Interviewer: The target is a VF530 family DNA-binding protein from an unclassified Psychrosphaera, possibly just one domain: MSTEEIYKNNPLHGTSLEQVVEELVAHYGWEILHAYMNVSCFKINPSIESSCKFLKKTQWAREKVEAFYLYKLKNLPKPDNTQYDLPPRDRIVPLTDKPREPKELSIKDAERVKALKQKANMQRASRQSRSTPSNPWGV

The starting design is a 94-residue minibinder: QESEDDKIFIKEYLIDLIQLLIEILLYLVAGKYGEEFAYEFAKQLGSDLFEAIFFFDEFYSPSFYERYFKKFGGNPEALIEIIKRAKERLKKLQ

In silico complex, binder last:
Amino acid sequence: MSTEEIYKNNPLHGTSLEQVVEELVAHYGWEILHAYMNVSCFKINPSIESSCKFLKKTQWAREKVEAFYLYKLKNLPKPDNTQYDLPPRDRIVPLTDKPREPKELSIKDAERVKALKQKANMQRASRQSRSTPSNPWGV
Amino acid sequence: QESEDDKIFIKEYLIDLIQLLIEILLYLVAGKYGEEFAYEFAKQLGSDLFEAIFFFDEFYSPSFYERYFKKFGGNPEALIEIIKRAKERLKKLQ
């Protein structure tokens, strides 16, 4: 088993950014993509062409979208720590890790998880002392 | 037409840049003081954007935030200055 064969197992290998965005939109739609990734080009007048132009110039957004492709659409397992340090397109995916059926996602699930987390944080905050720091950075 | 498309692109870029830099600052706070403390800190900022980062576990890679922290100056003061300028420019595009 060669290193070249292991590298080719990454679903992003040989897959253009245009194809990544097309597949994500076809399966999830713009609304779900924005709800989970919070990338502005999926909200403000979205189209395949405008999103690809934005992502080509906005590397951090591109990395979020490509990670979403690997771990939600292709439903791959969490990467090993050494690969986690690399941008998604540069990762080696073990040959034992194969694409699975896309994760089922909904707006309601995104909102429910957010609400549960907010509730848990509020419960922890109410039990804490009132010594939380102010905004020292002024932002 | 191209002027309007450029305005939309810049608006999208500035919104997402502010979001990223706030995420990096919260990552640094969470690393120093814990996630619960970072969440309380973000609430004082009044930013709905902070809460989105806790729903996508692939975005919490330490190397992701560290790479972009370094790229944007490698210190919190640099990020804060960029956020302030980005907010001012975004206000003028409205």

How does it sit?

Designer: Its first helix lies against target S40, F54 and W60, and its fourth meets target W60 and E63. Helices two and three reach the target's later helix and tail, from K114 to V139. All structures and effects here come from comparing computer predictions, not from measurement.

Interviewer: Is predicted binding better after Y13L/F54W/F64H, or not?

Designer: Not better; about unchanged, so the start remains the incumbent. Binder L13 and H64 both keep contact with target W60, although H64 loses target E63 and K64. Binder W54 only grazes target K117.

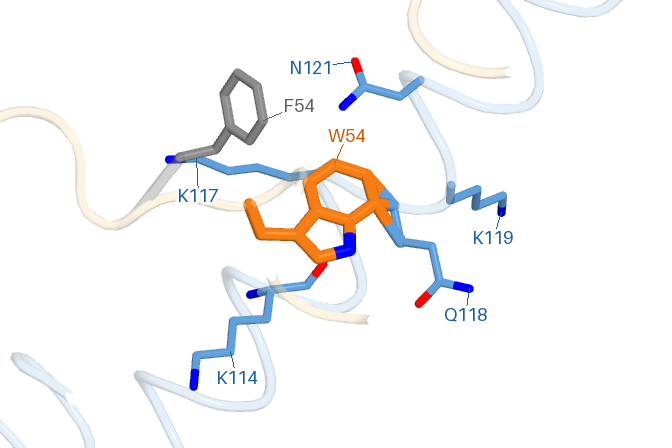
F54W near target K114, K117 and Q118, with the old side chain gray, the new one orange and target residues blue. Here and below, any dashes link polar atoms that lie close in one sampled model; the description keeps to bonds found in a majority of the models.

Interviewer: Choose a label for E12Y/Y13F/F41Y: beneficial, detrimental or neutral.

Designer: Detrimental, by prediction. Binder Y12 loses target C41 and F54, perhaps because a rigid ring fits poorly there. New contacts from binder F13 to target F54 and T58, and a hydrogen bond from binder Y41 to target W137, apparently don't compensate.

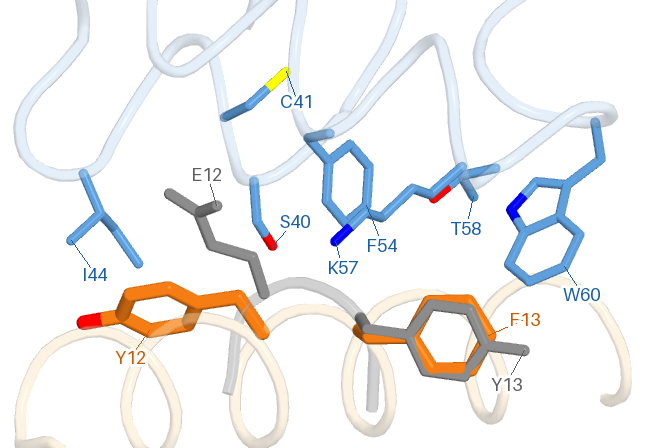
E12Y and Y13F beside target C41, I44, F54 and W60.

Interviewer: Is the D16N/F56L/R67K mutant predicted to bind more tightly than the incumbent?

Designer: No, about as tightly. Binder N16, similar in size to aspartate, keeps a hydrogen bond to target S40 but loses the one to its backbone. Binder K67 gives up the salt bridge to target E63, and L56 makes no lasting contact.

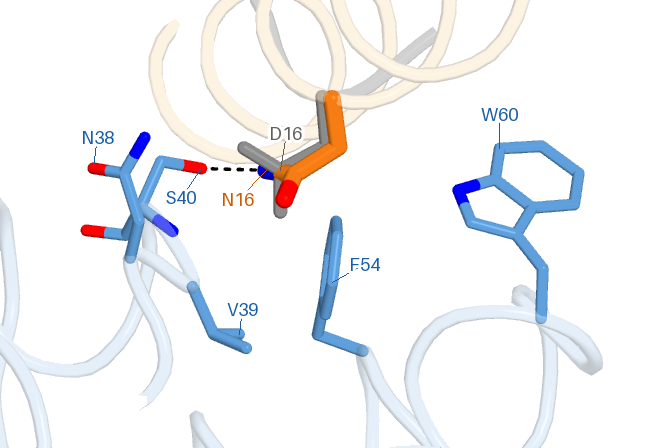
D16N beside target V39, S40 and F54.

Interviewer: What would you anticipate from D16H/F64Q/K84R?

Designer: A large predicted decline, with the binder repositioned. Its H16 loses the hydrogen bond to the side chain of target S40. Its Q64 bonds to target E63 but no longer rests against target W60, while R84 stays clear. Added bulk at 16 or the missing ring at 64 could be responsible.

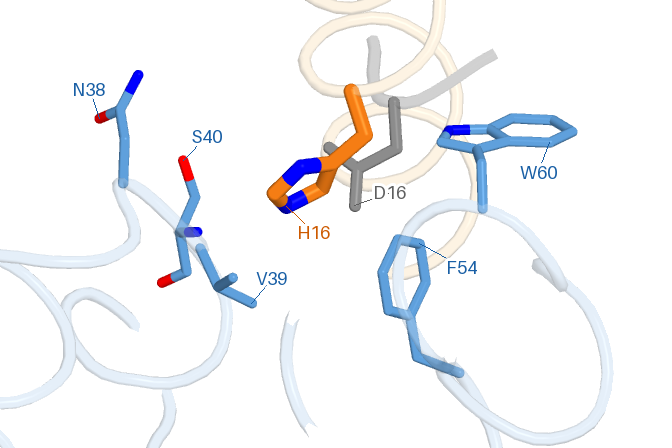
D16H with target V39, S40 and F54.

Interviewer: Does I8D/E12M/Y60I improve predicted binding?

Designer: Yes, and it becomes the incumbent. Binder D8 hydrogen-bonds to target N45 and leans on I44, which the isoleucine hardly reached. Binder M12 keeps the glutamate's neighbours, target S40, C41, I44 and F54, and a flexible, uncharged chain plausibly suits that largely nonpolar patch. Binder I60 makes only glancing contact. The credit belongs to the set.

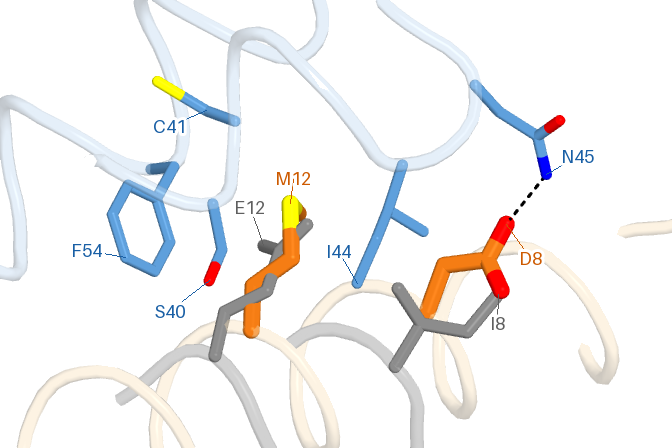
E12M and I8D among target S40, C41, I44, N45 and F54.

Interviewer: Which label fits F9D/Y13W/R67Y?

Designer: Strongly detrimental in the prediction. Binder F9 lay across target K53, F54 and K57; aspartate trades that broad contact for a salt bridge to K57. Binder W13 moves from target W60 to F54, and binder Y67 cannot keep the salt bridge to target E63.

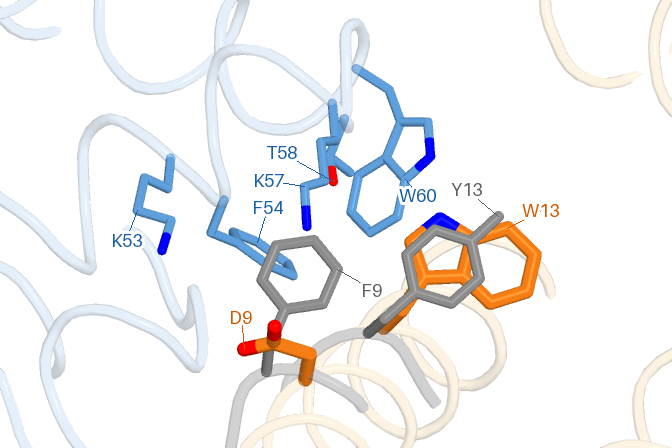
Y13W and F9D near target K53, F54, K57 and W60.

Interviewer: Should F56D/F64W/Y68N bind more tightly?

Designer: No, it is modelled as about equally tight, so the incumbent stays. Binder D56 exchanges target Y36 and M37 for a salt bridge to target K72. Binder N68 loses the tyrosine's hydrogen bonds to target W60 and E63. Binder W64 may compensate, covering both and bonding to the W60 backbone.

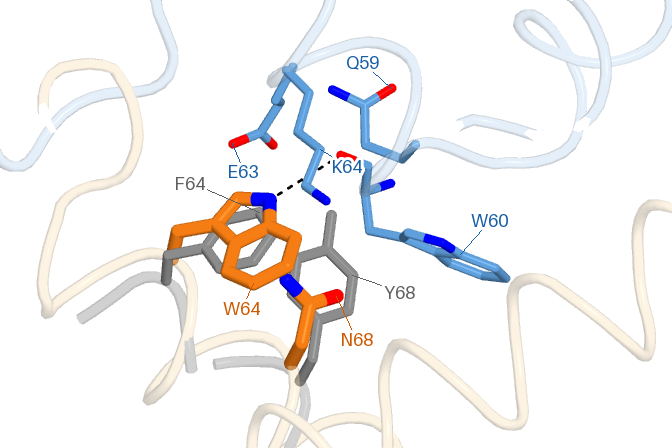
F64W and Y68N beside target Q59, W60, E63 and K64.

Interviewer: What outcome do you expect for E35Y/S61V/S63R?

Designer: A predicted decline. Valine has no hydroxyl, and binder position 61 loses its hydrogen bonds to target Y84 and D85. Binder R63 does form a salt bridge with target D85, while Y35 remains peripheral. The binder also moves, separating its D8 from target I44 and N45.

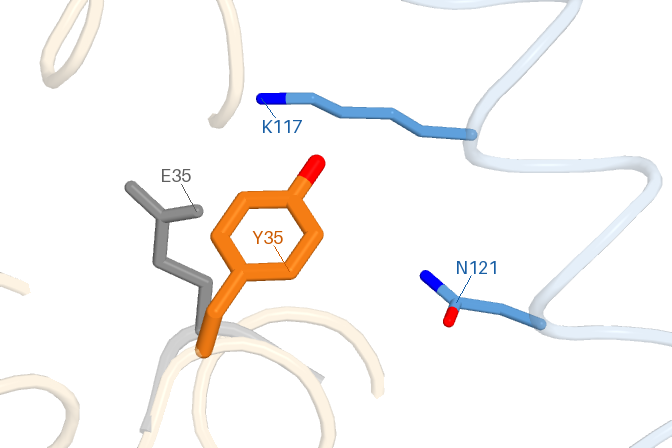
E35Y near target K117 and N121, with the old binder overlaid on the new pose.

Interviewer: Is predicted binding better with Q19N/E36S/F41L?

Designer: Not better; much the same, despite a changed placement. The shorter binder N19 loses its hydrogen bond to target N38, but binder S36 gains one to target R124. Binder L41 sits against target P136 and W137, suggesting this position can manage without a ring.

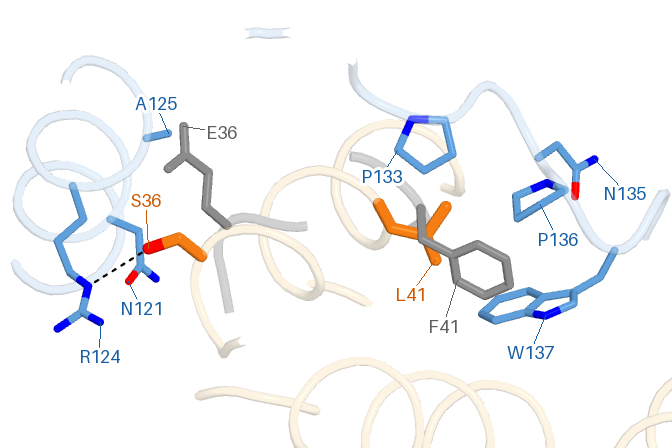
E36S and F41L near target R124, P136 and W137, with the old binder overlaid on the new pose.

Interviewer: Beneficial, detrimental or neutral for L25V/Y33I/E36Y?

Designer: Predicted neutral, with the binder settling differently. Its V25 loses target W137, its I33 loses target P133 and P136, and its Y36 finds no partner. I infer that these particular tail contacts contribute little.

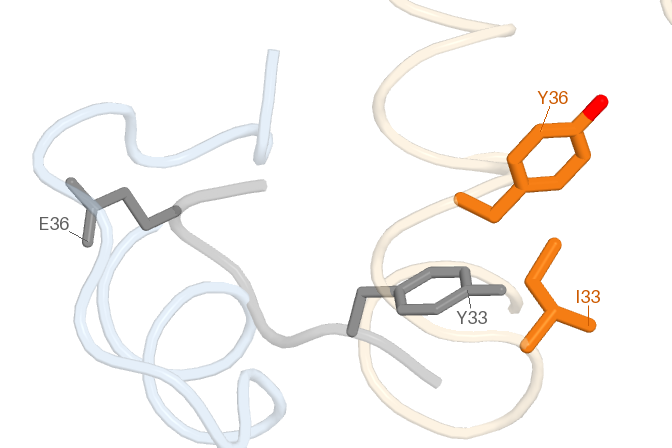
Y33I and E36Y, with the old binder overlaid on the new pose and no target residue close enough to draw.

Interviewer: Is F54I/F56Y/F64L expected to bind more tightly than the incumbent?

Designer: No, less tightly. Binder I54 reaches target K114, but binder Y56 leaves target Y36 and M37. Binder L64 keeps target W60 and loses E63, while nearby binder Y68 loses its hydrogen bonds to both. An aromatic residue at 64 may help organize this patch.

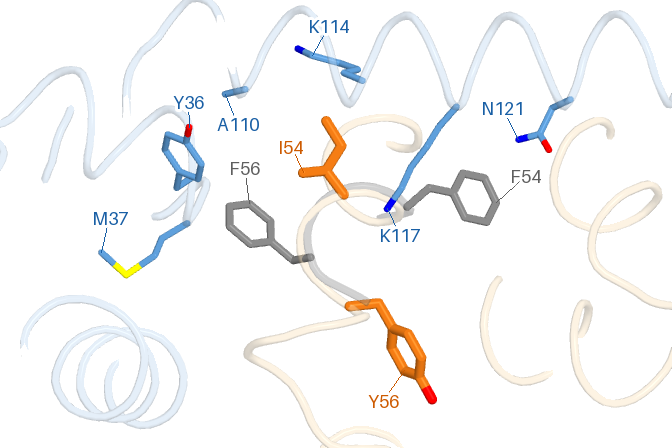
F54I and F56Y near target Y36, M37, K114 and K117.

Interviewer: What would you anticipate from K11I/G31K/F56D?

Designer: A predicted improvement, making this the incumbent. Binder D56 gives up target Y36 and M37 to hydrogen-bond with target Y84. Binder I11 just brushes target I44, and K31 stays off the interface. In the altered placement, binder F41 gains target N135 and P136, and binder D48 meets target K114. F56D also appeared in a neutral mutant, so it cannot take the credit alone.

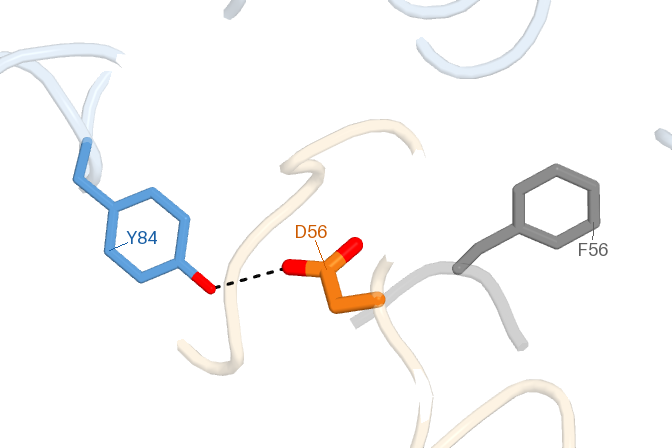
F56D beside target Y84, with the old binder overlaid on the new pose.

Interviewer: Does predicted binding get better after I15A/K43F/G46A?

Designer: No, it's far worse, and the complex cannot be placed reliably. Binder I15 only skimmed target S40 and I44, and binder K43 and G46 had no lasting contacts, so the interface doesn't explain it. Replacing a loop glycine might strain the binder's own fold.

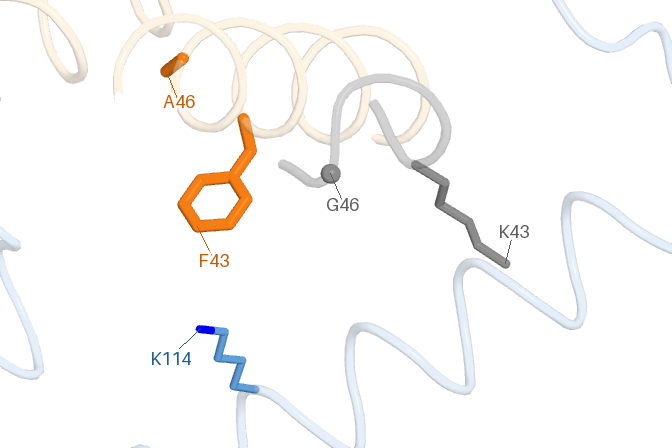
K43F and G46A near target K114, with the mutant overlaid on the earlier design's pose.

Interviewer: How would you label F9G/L20K/K84F?

Designer: Severely detrimental by prediction, with no dependable binding arrangement. Glycine removes the binder ring that covered target K53, F54 and K57, and tends to weaken helices. Binder K20 puts a charge where leucine met target W60. Either is a plausible cause, though binder position 84, outside the interface, can't be excluded.

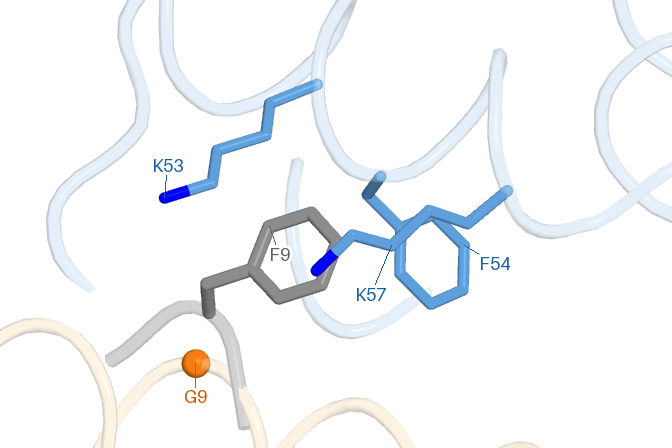
F9G with target K53, F54 and K57.

Interviewer: Is tighter binding predicted for L25I/D57E/R67Q?

Designer: No, weaker. Binder Q67 loses arginine's salt bridge to target E63 and its contact with target P87. Binder E57 keeps its charge yet loses the salt bridge to target K117, bonding through its backbone to target Y84 instead. Binder I25 slips off target W137. Lost charge pairing may contribute, though the earlier mutant containing R67K tolerated losing the E63 bridge.

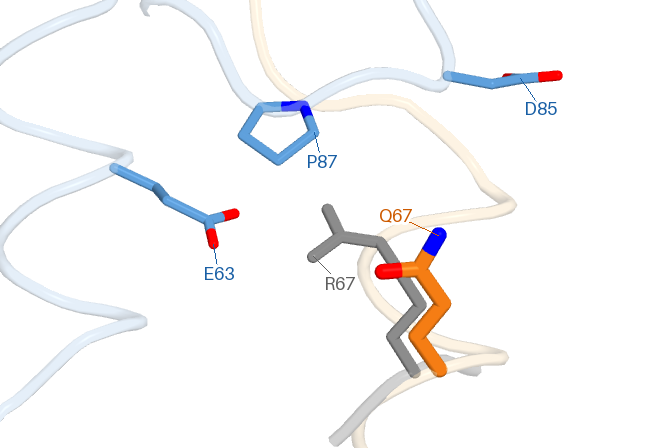
R67Q near target E63, D85 and P87.

Interviewer: What do you expect from F9H/E36S/F55Y?

Designer: A decline in predicted binding. Binder H9 hydrogen-bonds to target S50 but abandons target F54 and K57, and binder Y55 loses target K117. Binder S36 keeps its neighbours and adds a bond to target Q128. Since E36S also occurred in a neutral mutant, I suspect the phenylalanine replacements.

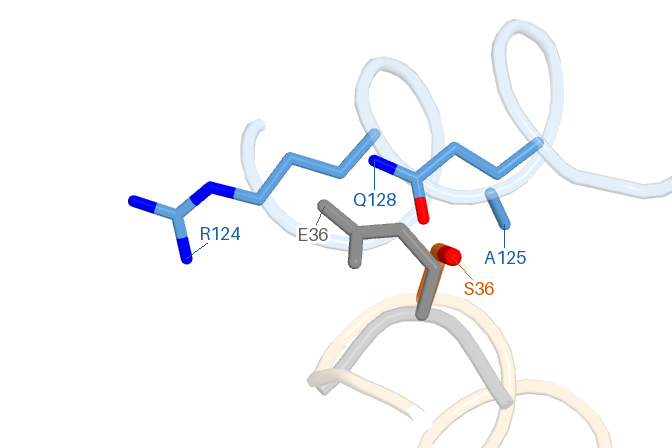
E36S beside target R124, A125 and Q128.

Interviewer: Is M12L/Q44E/F59V better in the prediction, or not?

Designer: It's worse. Binder F59 nestled among target Y71, K78, P79 and Y84; the smaller valine leaves them for target K64 and F68, probably a poor exchange. Binder L12 keeps most of methionine's contacts, but nearby D8 loses target I44 and N45. Binder position 44 has little contact either way.

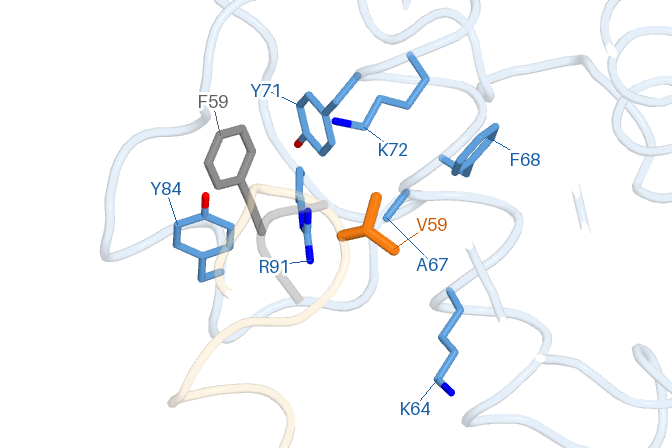
F59V among target K64, F68, Y71 and Y84.

Interviewer: And your label for D8W/L17Y/E51Q?

Designer: Detrimental, as modelled. Binder W8 still meets target I44 but loses the hydrogen bond to N45. Binder Y17 stays against target W60. Binder Q51 moves from target K117 toward K114, and removing a negative charge beside those lysines may be unfavorable.

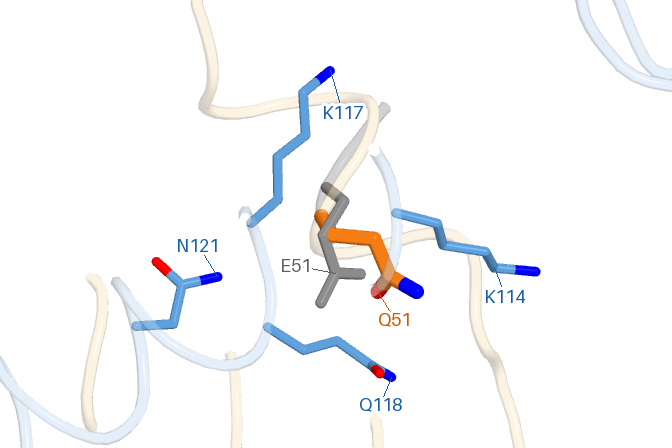
E51Q near target K114, K117 and Q118.

Interviewer: Which design comes out best overall?

Designer: The one carrying I8D/K11I/E12M/G31K/F56D/Y60I. Its predicted binding is far better than the start's, and its interface is modelled with confidence: QESEDDKDFIIMYLIDLIQLLIEILLYLVAKKYGEEFAYEFAKQLGSDLFEAIFFDDEFISPSFYERYFKKFGGNPEALIEIIKRAKERLKKLQ

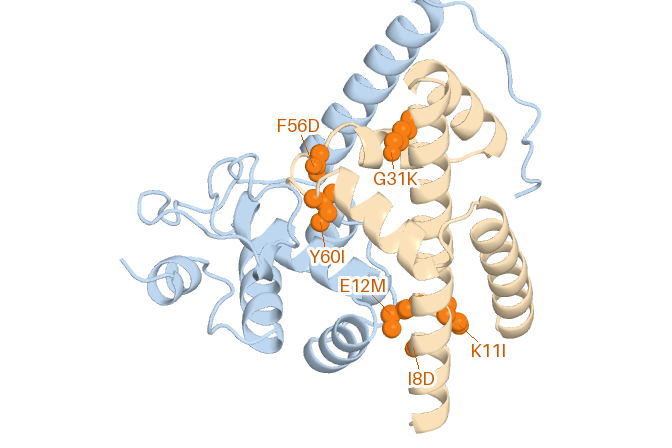
The final complex, with the target pale blue, the binder pale orange and side chains that differ from the start as orange spheres.

Interviewer: So what does this target want from a binder?

Designer: Mutations came in groups, so individual preferences are inferences. On the first helix, the predictions favor phenylalanine at 9 against target F54 and its neighbouring lysines, flexible methionine at 12, and compact hydrogen-bonding residues at 8 and 16 for target N45 and S40. Target W60 is surrounded by largely nonpolar side chains at binder 13, 17 and 20, and preferably an aromatic one at 64.

In the binder's loop, they favor phenylalanine at 59 for target Y71 and Y84, and small polar residues at 56, 61 and 63 for target Y84 and D85. Acidic residues at 48, 51 and 57 complement target K114 and K117, while arginine at 67 pairs with target E63. Contacts with the target's tail seem more forgiving.

They argue against polar or tiny replacements at binder 9, rings at 8, 12 or 16, a charge at 20, and shrinking 59. They also counsel care at positions that scarcely touch the target, since changes there can still undo the predicted complex.